The surface covered by this nanobody (VHH) lies on D-glycero-beta-D-manno-heptose 1,7-bisphosphate 7-phosphatase from Shewanella xiamenensis. It is built from loops and parts of helices, and mixes nonpolar side chains with charged ones. All structures and outcomes described here were computed, and although plausible, none has been verified by experiment.

Target sequence: MKVVFLDRDGVINVEKNYLYKIEDFEFVDGVIPALKSLKSEGFSFVVITNQAGIGRGYYTEEQYHTLTRYYLDILQREGIEVLKVYFCPHHPLKGVGKYLMDCSCRKPNPGMLLEAQVAFNINMSESIMFGDKISDILAAKAANVGRSILLRSGHPLCEDDLVVADAVYDSLIDYTTKHGY

Starting binder sequence: QVKLEESGGGSVQTGGSLRLTCAASGRTSRVQNYGWFRQAPGKEREFVSGIILIVGLTGYADSVKGRFTISRDNAKNTVDLQMNSLKPEDTAIYYCAATDDVDFNDDPEEYDYWGQGTQVTVSS

The predicted pose of the binder on its target:
């Protein structure tokens, strides 16, 4: 099984800084057509997201799960099935209570990617990671994901960020358009 | 805990140079990202430059590109900011900041540790 690993914020949805409300959720332009193109190439989908806003007390796991069900339902209606969403609510310094943790799942640690690999028997060398931050790229490399791609659709990138990834594109639809999907 | 201590501030004339040093001590082994911020009177603290140790990447605010250079000395556990071609608008308190995040961020709230700051004054 080959998988596209997706960050959520800045890849699937427009970055809103600690987004948790359905009314604030907005898909990145062209993401749904791009996911359809990747599905047609035989990829399955897994979401890998850091959600330190939970650990910092900005929103709850329940609010996070409500938003997650919302956008997954839209994707499913479009014929796009996400195998699983992995999230890390921890922060090693700013976490509150049980979320104050130096965990193995918070990117750039590869823990969520490795858990997905075992759960779905994923062929990592044939798989792709899309993220908008260096931490996404480093997590993918640590998990031996075959390609790691940086997108400009989220957080601003420094010029030097561009040399860490295997390639850089403006957005997921920019990638699929240029690869003839 | 991580402790950051800035040095090298002072007064210079327009066109002059200064070198700021941030000495890090304590539990620094997890720190991956050092930043320089500055705050002029009546203004918000703004990003100046940053360095991400694990990948060796540097970044600069547009207002300082080509004039300032950030560098790392692993043996001394210091991060330096070489400031050339200084202008009156560079006058500010300069702060060293640090975090274990590997992503560049220009938001001061995303940094975990801060120094006390060092004054830089550039006269006409």
């Amino acid at each position: 099984m080959k998988v596209v690993f997706l960050d959520r914020d800045g890849v699937i949805n427009v970055e809103k800084n600690y987004l948790y409300k359905i009314e604030d959720f907005e898909f990145v332009d062209g993401v749904i057509p791009a996911l359809k193109s990747l599905k047609s190439e035989g990829f399955s989908f897994v979401v890998i997201t850091n959600q330190a806003g939970i650990g910092r007390g900005y929103y709850t796991e329940e609010q996070y799960h409500t938003l997650t069900r919302y956008y997954l339902d839209i994707l499913q209606r479009e014929g796009i099935e996400v195998l699983k969403v992995y999230f890390c609510p921890h922060h090693p310094l700013k976490g509150v209570g049980k979320y104050l943790m130096d965990c193995s799942c918070r990117k750039p640690n590869p823990g969520m990617l490795l858990e997905a690999q075992v759960a779905f028997n994923i062929n990592m060398s044939e798989s792709i990671m899309f993220g908008d931050k260096i931490s996404d790229i480093l997590a993918a490399k640590a998990a031996n994901v075959g390609r790691s791609i940086l997108l400009r659709s989220g957080h601003p990138l420094c010029e030097d960020d561009l040399v860490v990834a295997d390639a850089v594109y403006d957005s997921l639809i920019d990638y699929t358009t240029k690869h003839g999907y | 805990q991580v402790k950051l201590e800035e040095s090298g501030g002072g007064s210079v004339q327009t066109g002059g140079s200064l070198r700021l040093t941030c000495a890090a001590s304590g539990r620094t082994s997890r720190v991956q990202n050092y930043g320089w911020f500055r705050q002029a009177p009546g203004k918000e603290r703004e990003f100046v430059s940053g360095i991400i140790l694990i990948v060796g990447l540097t970044g600069y605010a547009d207002s300082v590109k080509g004039r300032f250079t950030i560098s790392r000395d692993n043996a001394k556990n210091t991060v330096d900011l070489q400031m050339n071609s200084l202008k009156p608008e560079d006058t500010a308190i300069y702060y060293c900041a640090a975090t274990d995040d590997v992503d560049f961020n220009d938001d001061p709230e995303e940094y975990d540790y801060w120094g006390q700051g060092t004054q830089v004054t550039v006269s006409s």

Residues are numbered sequentially along each chain, not by an antibody scheme. At the start, the binder's CDR3 made most of the contacts, reaching the target's Y18, R56, L93, K94, R106 and the stretch around S135. CDR2 lay against the target's I134, L138, D160 and V164. Each mutant was made from the best design so far and compared with it.

## Mutant 1: D112Y

D112Y, in CDR3, ranked about level with the starting design and was not kept. The aspartate had rested against the target's L93 and formed a salt bridge with K94. Tyrosine lay against the target's H91, L93 and K94 and hydrogen-bonded to R56 and H91. These gains may have been offset by the lost salt bridge and by lost packing at the binder's V55, L57 and Y113.

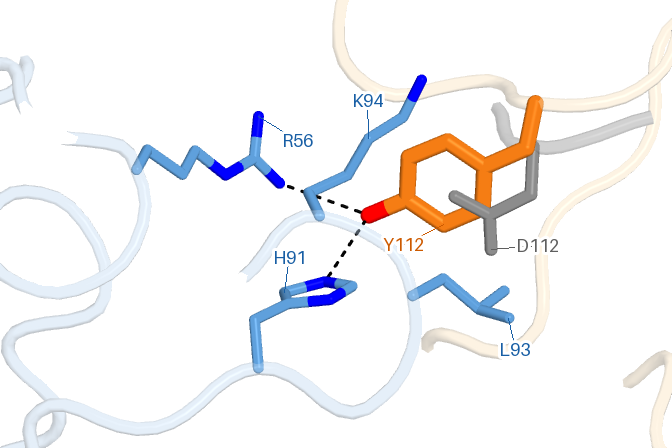
D112Y near the target's R56, H91, L93 and K94, with the old side chain gray, the new one orange and target residues blue. The close-ups each come from a single predicted structure, whose polar contacts are dashed; the description keeps to bonds found in a majority of the models.

## Mutant 2: V102N

The CDR3 replacement V102N scored far below the starting design. Valine had nestled among the target's P108, S135 and L138, whereas the mutant could not be placed with confidence. A polar amide probably suited this largely nonpolar site poorly.

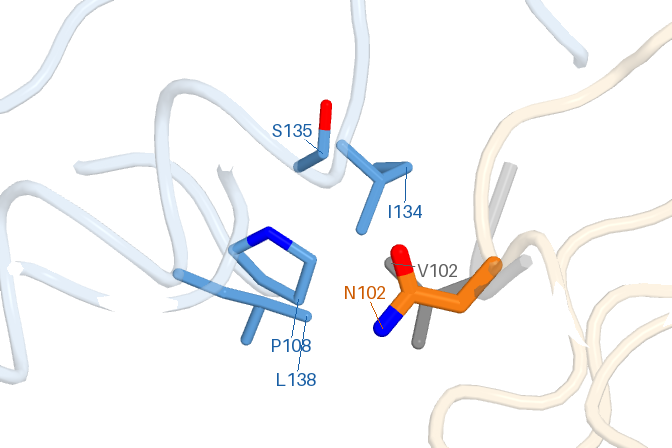
V102N with the target's P108, I134, S135 and L138.

## Mutant 3: D112G

With D112G, the design ranked worse, and its position on the target became uncertain. Glycine offered no side chain to meet the target's L93 or K94. Since tyrosine had been tolerated, the likelier cause was lost packing or a more flexible CDR3, rather than lost charge alone.

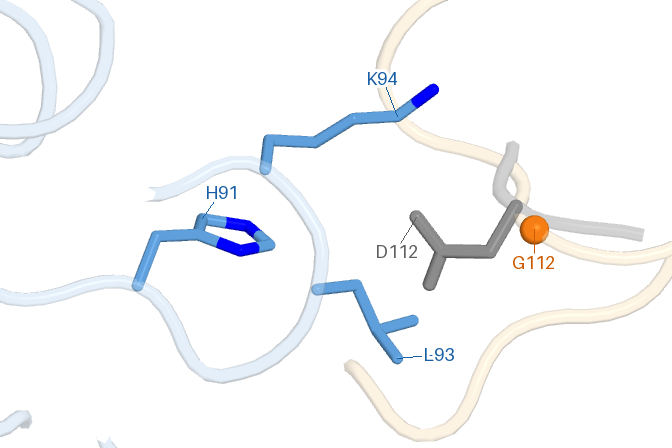
D112G beside the target's H91, L93 and K94.

## Mutant 4: V55W

V55W, in CDR2, scored below the starting design. Valine had touched the target's L138 and V164, and no reliable arrangement emerged with tryptophan. The indole ring may have been too large for that space.

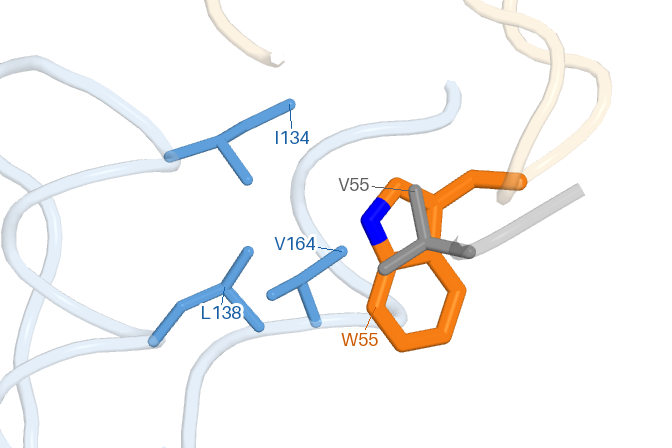
V55W with the target's I134, L138 and V164.

## Mutant 5: D103L

The CDR3 mutant D103L ranked far worse. Aspartate had lain against the target's K133 and S135, hydrogen-bonding to the backbone of I134 and S135 and to the S135 side chain. Carboxylates are good partners for exposed backbone NH groups. Leucine cannot fill that role, which probably explains why no dependable complex was predicted.

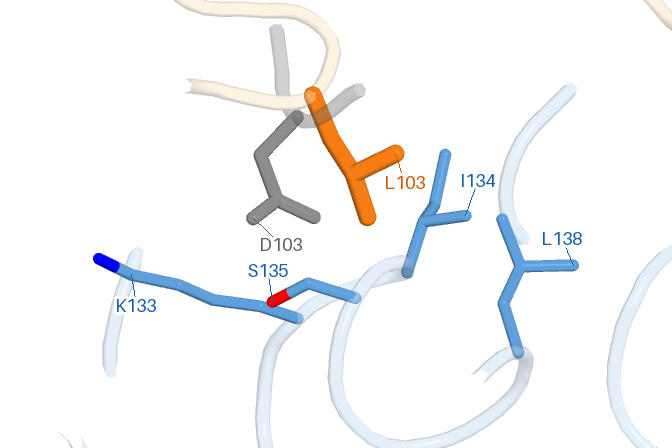
D103L, superposed on the earlier design's pose, with the target's K133, I134, S135 and L138.

## Mutant 6: L57F

L57F, in CDR2, left the ranking essentially unchanged and was not adopted. Leucine had contacted the target's I134, D160 and V164, while phenylalanine met C158 instead. The backbone of the binder's E109 gained a hydrogen bond to the target's R56, and the binder's V55 left the target's L138. The gains and losses apparently balanced.

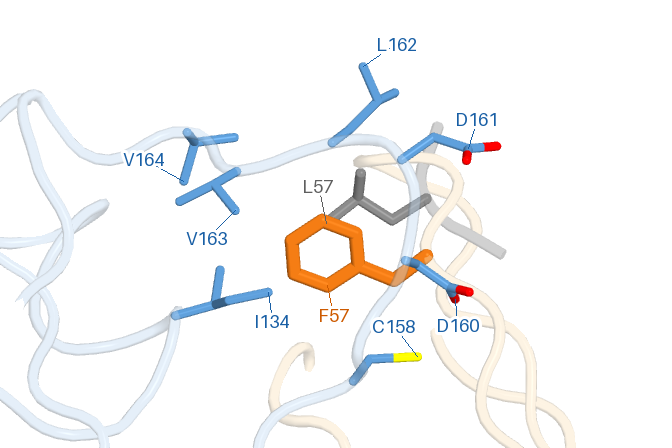
L57F with the target's I134, C158 and D160 to V164.

## Mutant 7: D100Y

D100Y, in CDR3, scored above the starting design and became the best design so far. Aspartate had only grazed the target's P92, but tyrosine settled against L93, plausibly because an aromatic ring complements leucine better than a carboxylate does. The binder's F104 also exchanged its contact with the target's C158 for a backbone hydrogen bond to H155. The binder's V55 and L57 lost touch with the target's L138 and V164, respectively.

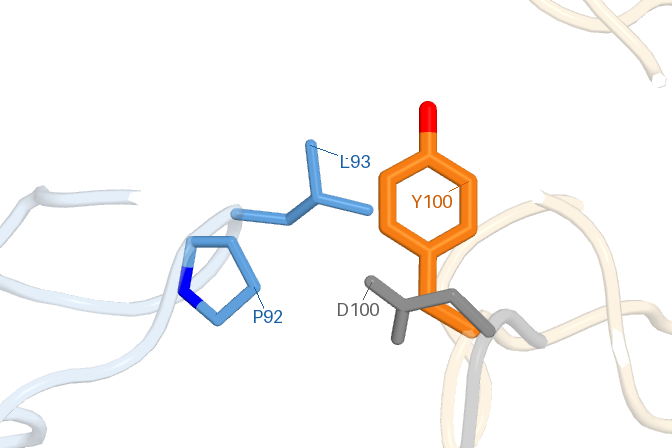
D100Y next to the target's P92 and L93.

## Mutant 8: E110S

Introducing E110S into CDR3 gave a design that ranked worse than the D100Y mutant. Glutamate had formed a hydrogen bond with the target's Y18 and a salt bridge with R56. Serine, short and uncharged, made no lasting contact, which likely accounts for the decline. Contact with the target's L138 also passed from the binder's V102 to its V55.

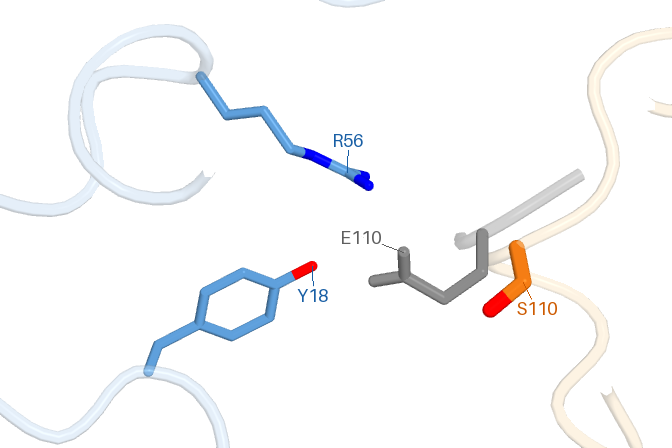
E110S with the target's Y18 and R56.

## Mutant 9: L57I

L57I scored about the same as the best design so far and was set aside. Leucine had touched the target's I134, C158 and D160, and isoleucine touched D160 and V164. The binder's F104 returned to the target's C158 and released H155, while the backbone of the binder's E109 bonded to the target's K94. This CDR2 position seemed able to shift among nearby partners.

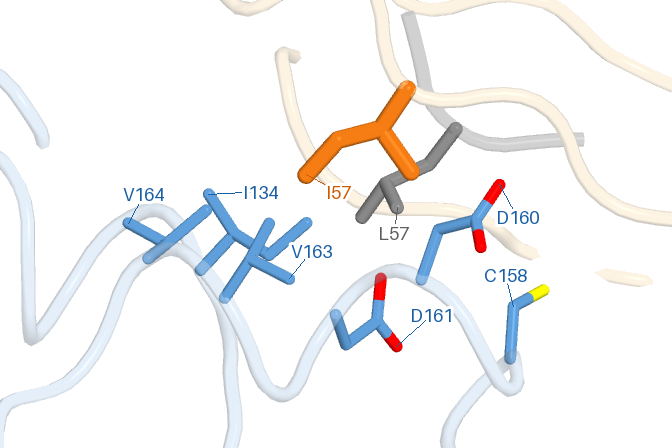
L57I with the target's I134, C158, D160, D161, V163 and V164.

## Mutant 10: V55T+Y111E

The pair V55T+Y111E ranked far worse, with no trustworthy placement on the target. The binder's V55 in CDR2 had packed against the target's V164, and the backbone of its Y111 in CDR3 had bonded to the target's K94. Threonine added polarity at a nonpolar contact, and glutamate put another charge into an already acidic loop. Either or both could have been responsible.

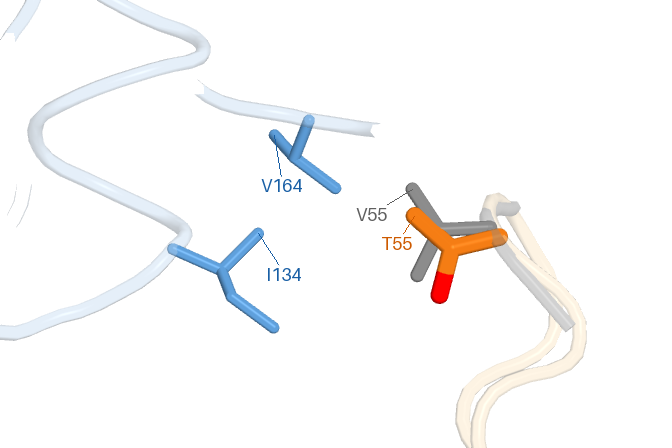
V55T, superposed on the earlier design's pose, with the target's I134 and V164.

## Mutant 11: D107I+E110S

D107I+E110S, both in CDR3, scored far below the best design so far and yielded no convincing complex. The binder's D107 had made no persistent target contact, whereas its E110 had engaged the target's Y18 and R56. Because E110S alone had cost less, D107I probably added to the damage, perhaps by altering the loop's shape.

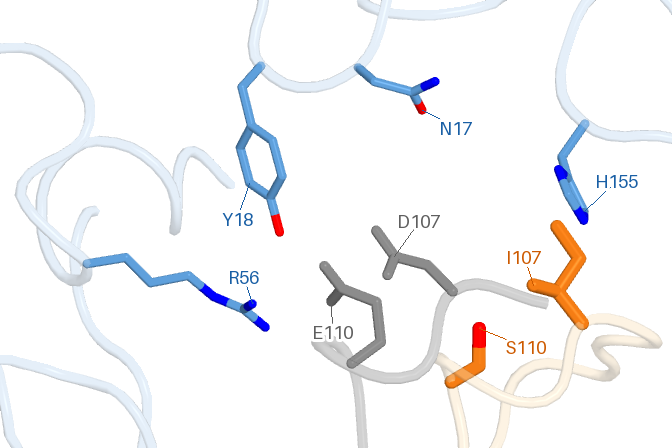
E110S and D107I with the target's N17, Y18, R56 and H155.

## Mutant 12: T99S

With T99S, at the base of CDR3, the design ranked better, and the replacement was carried forward alongside D100Y. Neither threonine nor serine touched the target consistently, so the contacts did not explain the gain. Removing a methyl group may have helped the loop settle.

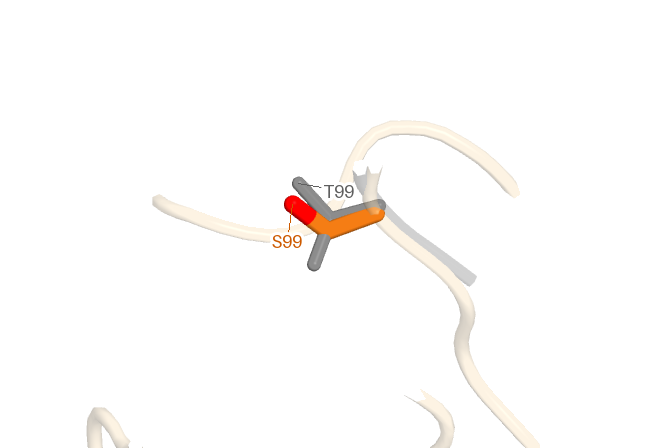
T99S, with no target residue near enough to be drawn.

## Mutant 13: G56S+E109D

G56S+E109D scored above the T99S+D100Y design and took its place as the best design so far. Binder position 56, in CDR2, had no stable target contact before or after. In CDR3, D109 kept the glutamate's backbone hydrogen bond to the target's R56 but lost the bond to the target's Y58. No new contact accounted for the improvement, and neither replacement could be credited separately.

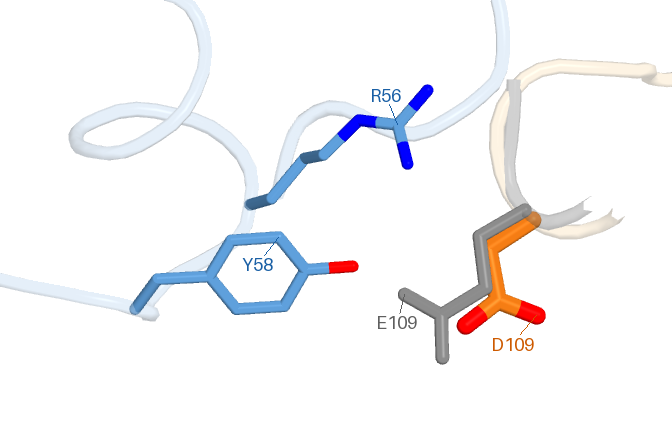
E109D with the target's R56 and Y58.

## Mutant 14: L57F

L57F, made now on the design carrying G56S, T99S, D100Y and E109D, ranked worse. Leucine here lay against the target's I134 and L162. Phenylalanine moved to C158 and D160, and the binder's V55 lost the target's L138. The same replacement had been neutral earlier, so its cost appeared to depend on the background, possibly because leucine now had a contact with L162 to give up.

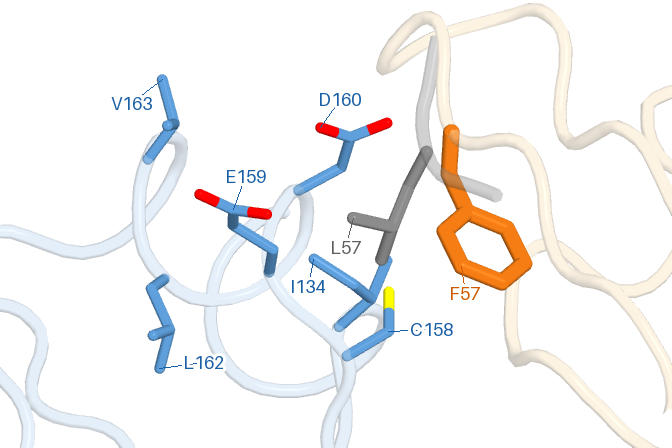
L57F with the target's I134, C158, E159, D160, L162 and V163.

## Mutant 15: D101N

The CDR3 replacement D101N scored far below the best design so far. Aspartate had formed a salt bridge with the target's R106, and asparagine, similar in shape but neutral, held no target residue. The binder's V102 also lost the target's I134. New contacts from the binder's L57, F104 and D109 did not compensate, suggesting that the charge itself mattered.

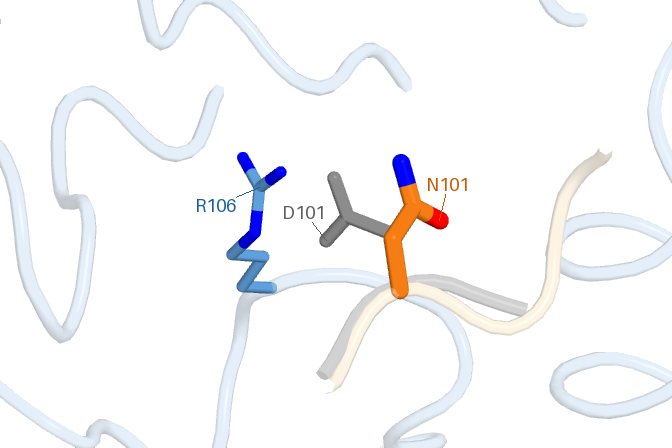
D101N with the target's R106.

## Mutant 16: D101Q+E110D

Combining D101Q+E110D in CDR3 produced a mutant that ranked far worse and could not be positioned reliably. Glutamine removed the charge that had paired with the target's R106. Aspartate at binder position 110 kept its charge but had less reach toward the target's Y18 and R56. Given the D101N result, the first change may have sufficed, and the effect of E110D alone remained unknown.

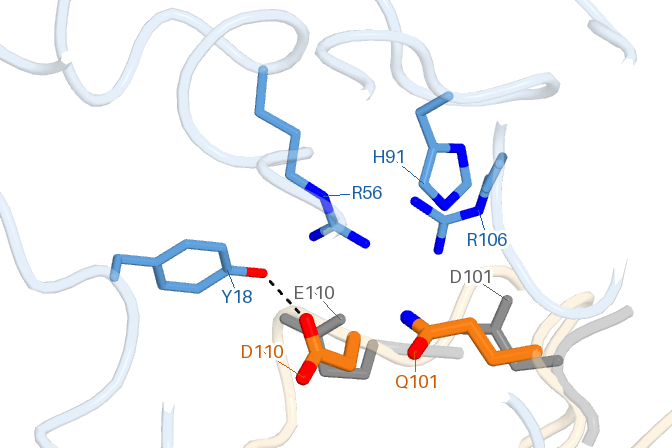
E110D and D101Q with the target's Y18, R56, H91 and R106.

## Mutant 17: V102E

V102E scored far below the best design so far. Valine had sat among the target's P108, I134, S135 and L138, and with glutamate the predicted arrangement was unreliable. Together with V102N, this suggested that the site disfavored polar side chains, whether charged or neutral.

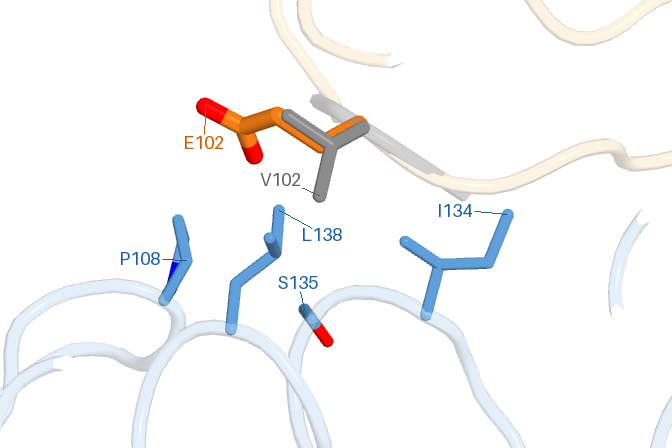
V102E with the target's P108, I134, S135 and L138.

## Mutant 18: F104Y

With F104Y in CDR3, the design ranked far worse. Phenylalanine had packed against the target's L157 and C158. Tyrosine kept C158 and gained a backbone hydrogen bond to H155, but lost L157. Elsewhere, the binder's D109 backbone bonded to the target's K94, and its V55 left the target's L138. The added hydroxyl may have displaced the ring, although these modest shifts did not fully explain so large a drop.

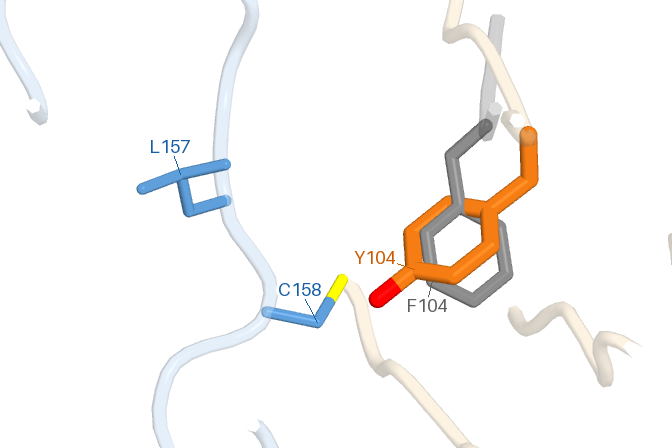
F104Y with the target's L157 and C158.

## The final design and the target's preferences

The best design overall was mutant 13, carrying G56S+T99S+D100Y+E109D. It ranked far better than the starting design, and its interface was predicted with moderate confidence.

Final binder sequence: QVKLEESGGGSVQTGGSLRLTCAASGRTSRVQNYGWFRQAPGKEREFVSGIILIVSLTGYADSVKGRFTISRDNAKNTVDLQMNSLKPEDTAIYYCAASYDVDFNDDPDEYDYWGQGTQVTVSS

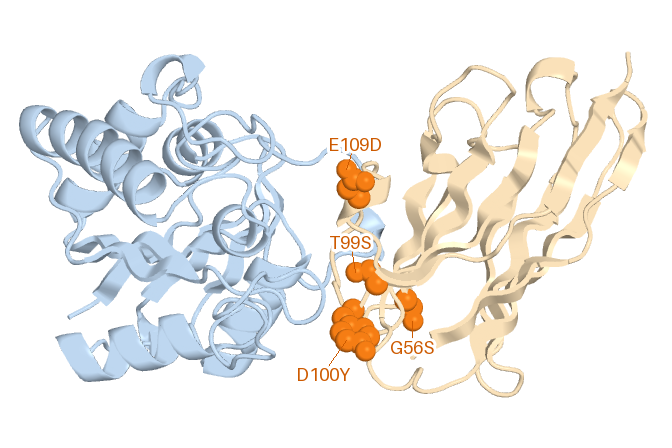
The whole final complex, with the target pale blue, the binder pale orange and side chains that differ from the start as orange spheres.

The predictions favored an interface carried mainly by binder positions 101 to 104. They preferred aspartate at 101 facing the target's R106, a small nonpolar valine at 102 against P108, I134 and L138, aspartate at 103 bonding to I134 and S135, and phenylalanine at 104 against L157 and C158. Glutamate at binder position 110 supplied a further anchor at the target's Y18 and R56.

Around this core, the predictions favored tyrosine at binder position 100 and a side chain at 112 that could cover the target's L93. In CDR2, the compact aliphatic V55 and L57 suited the patch formed by the target's I134, L138, L162 and V164. Serine at binder position 99 and the pair G56S+E109D were also preferred, without adding direct contacts. The changes to avoid, on these predictions, were removing the acids at binder positions 101, 103 or 110, adding polarity at 102 or 104, placing glycine at 112, and introducing large rings at 55 or, in the final background, 57.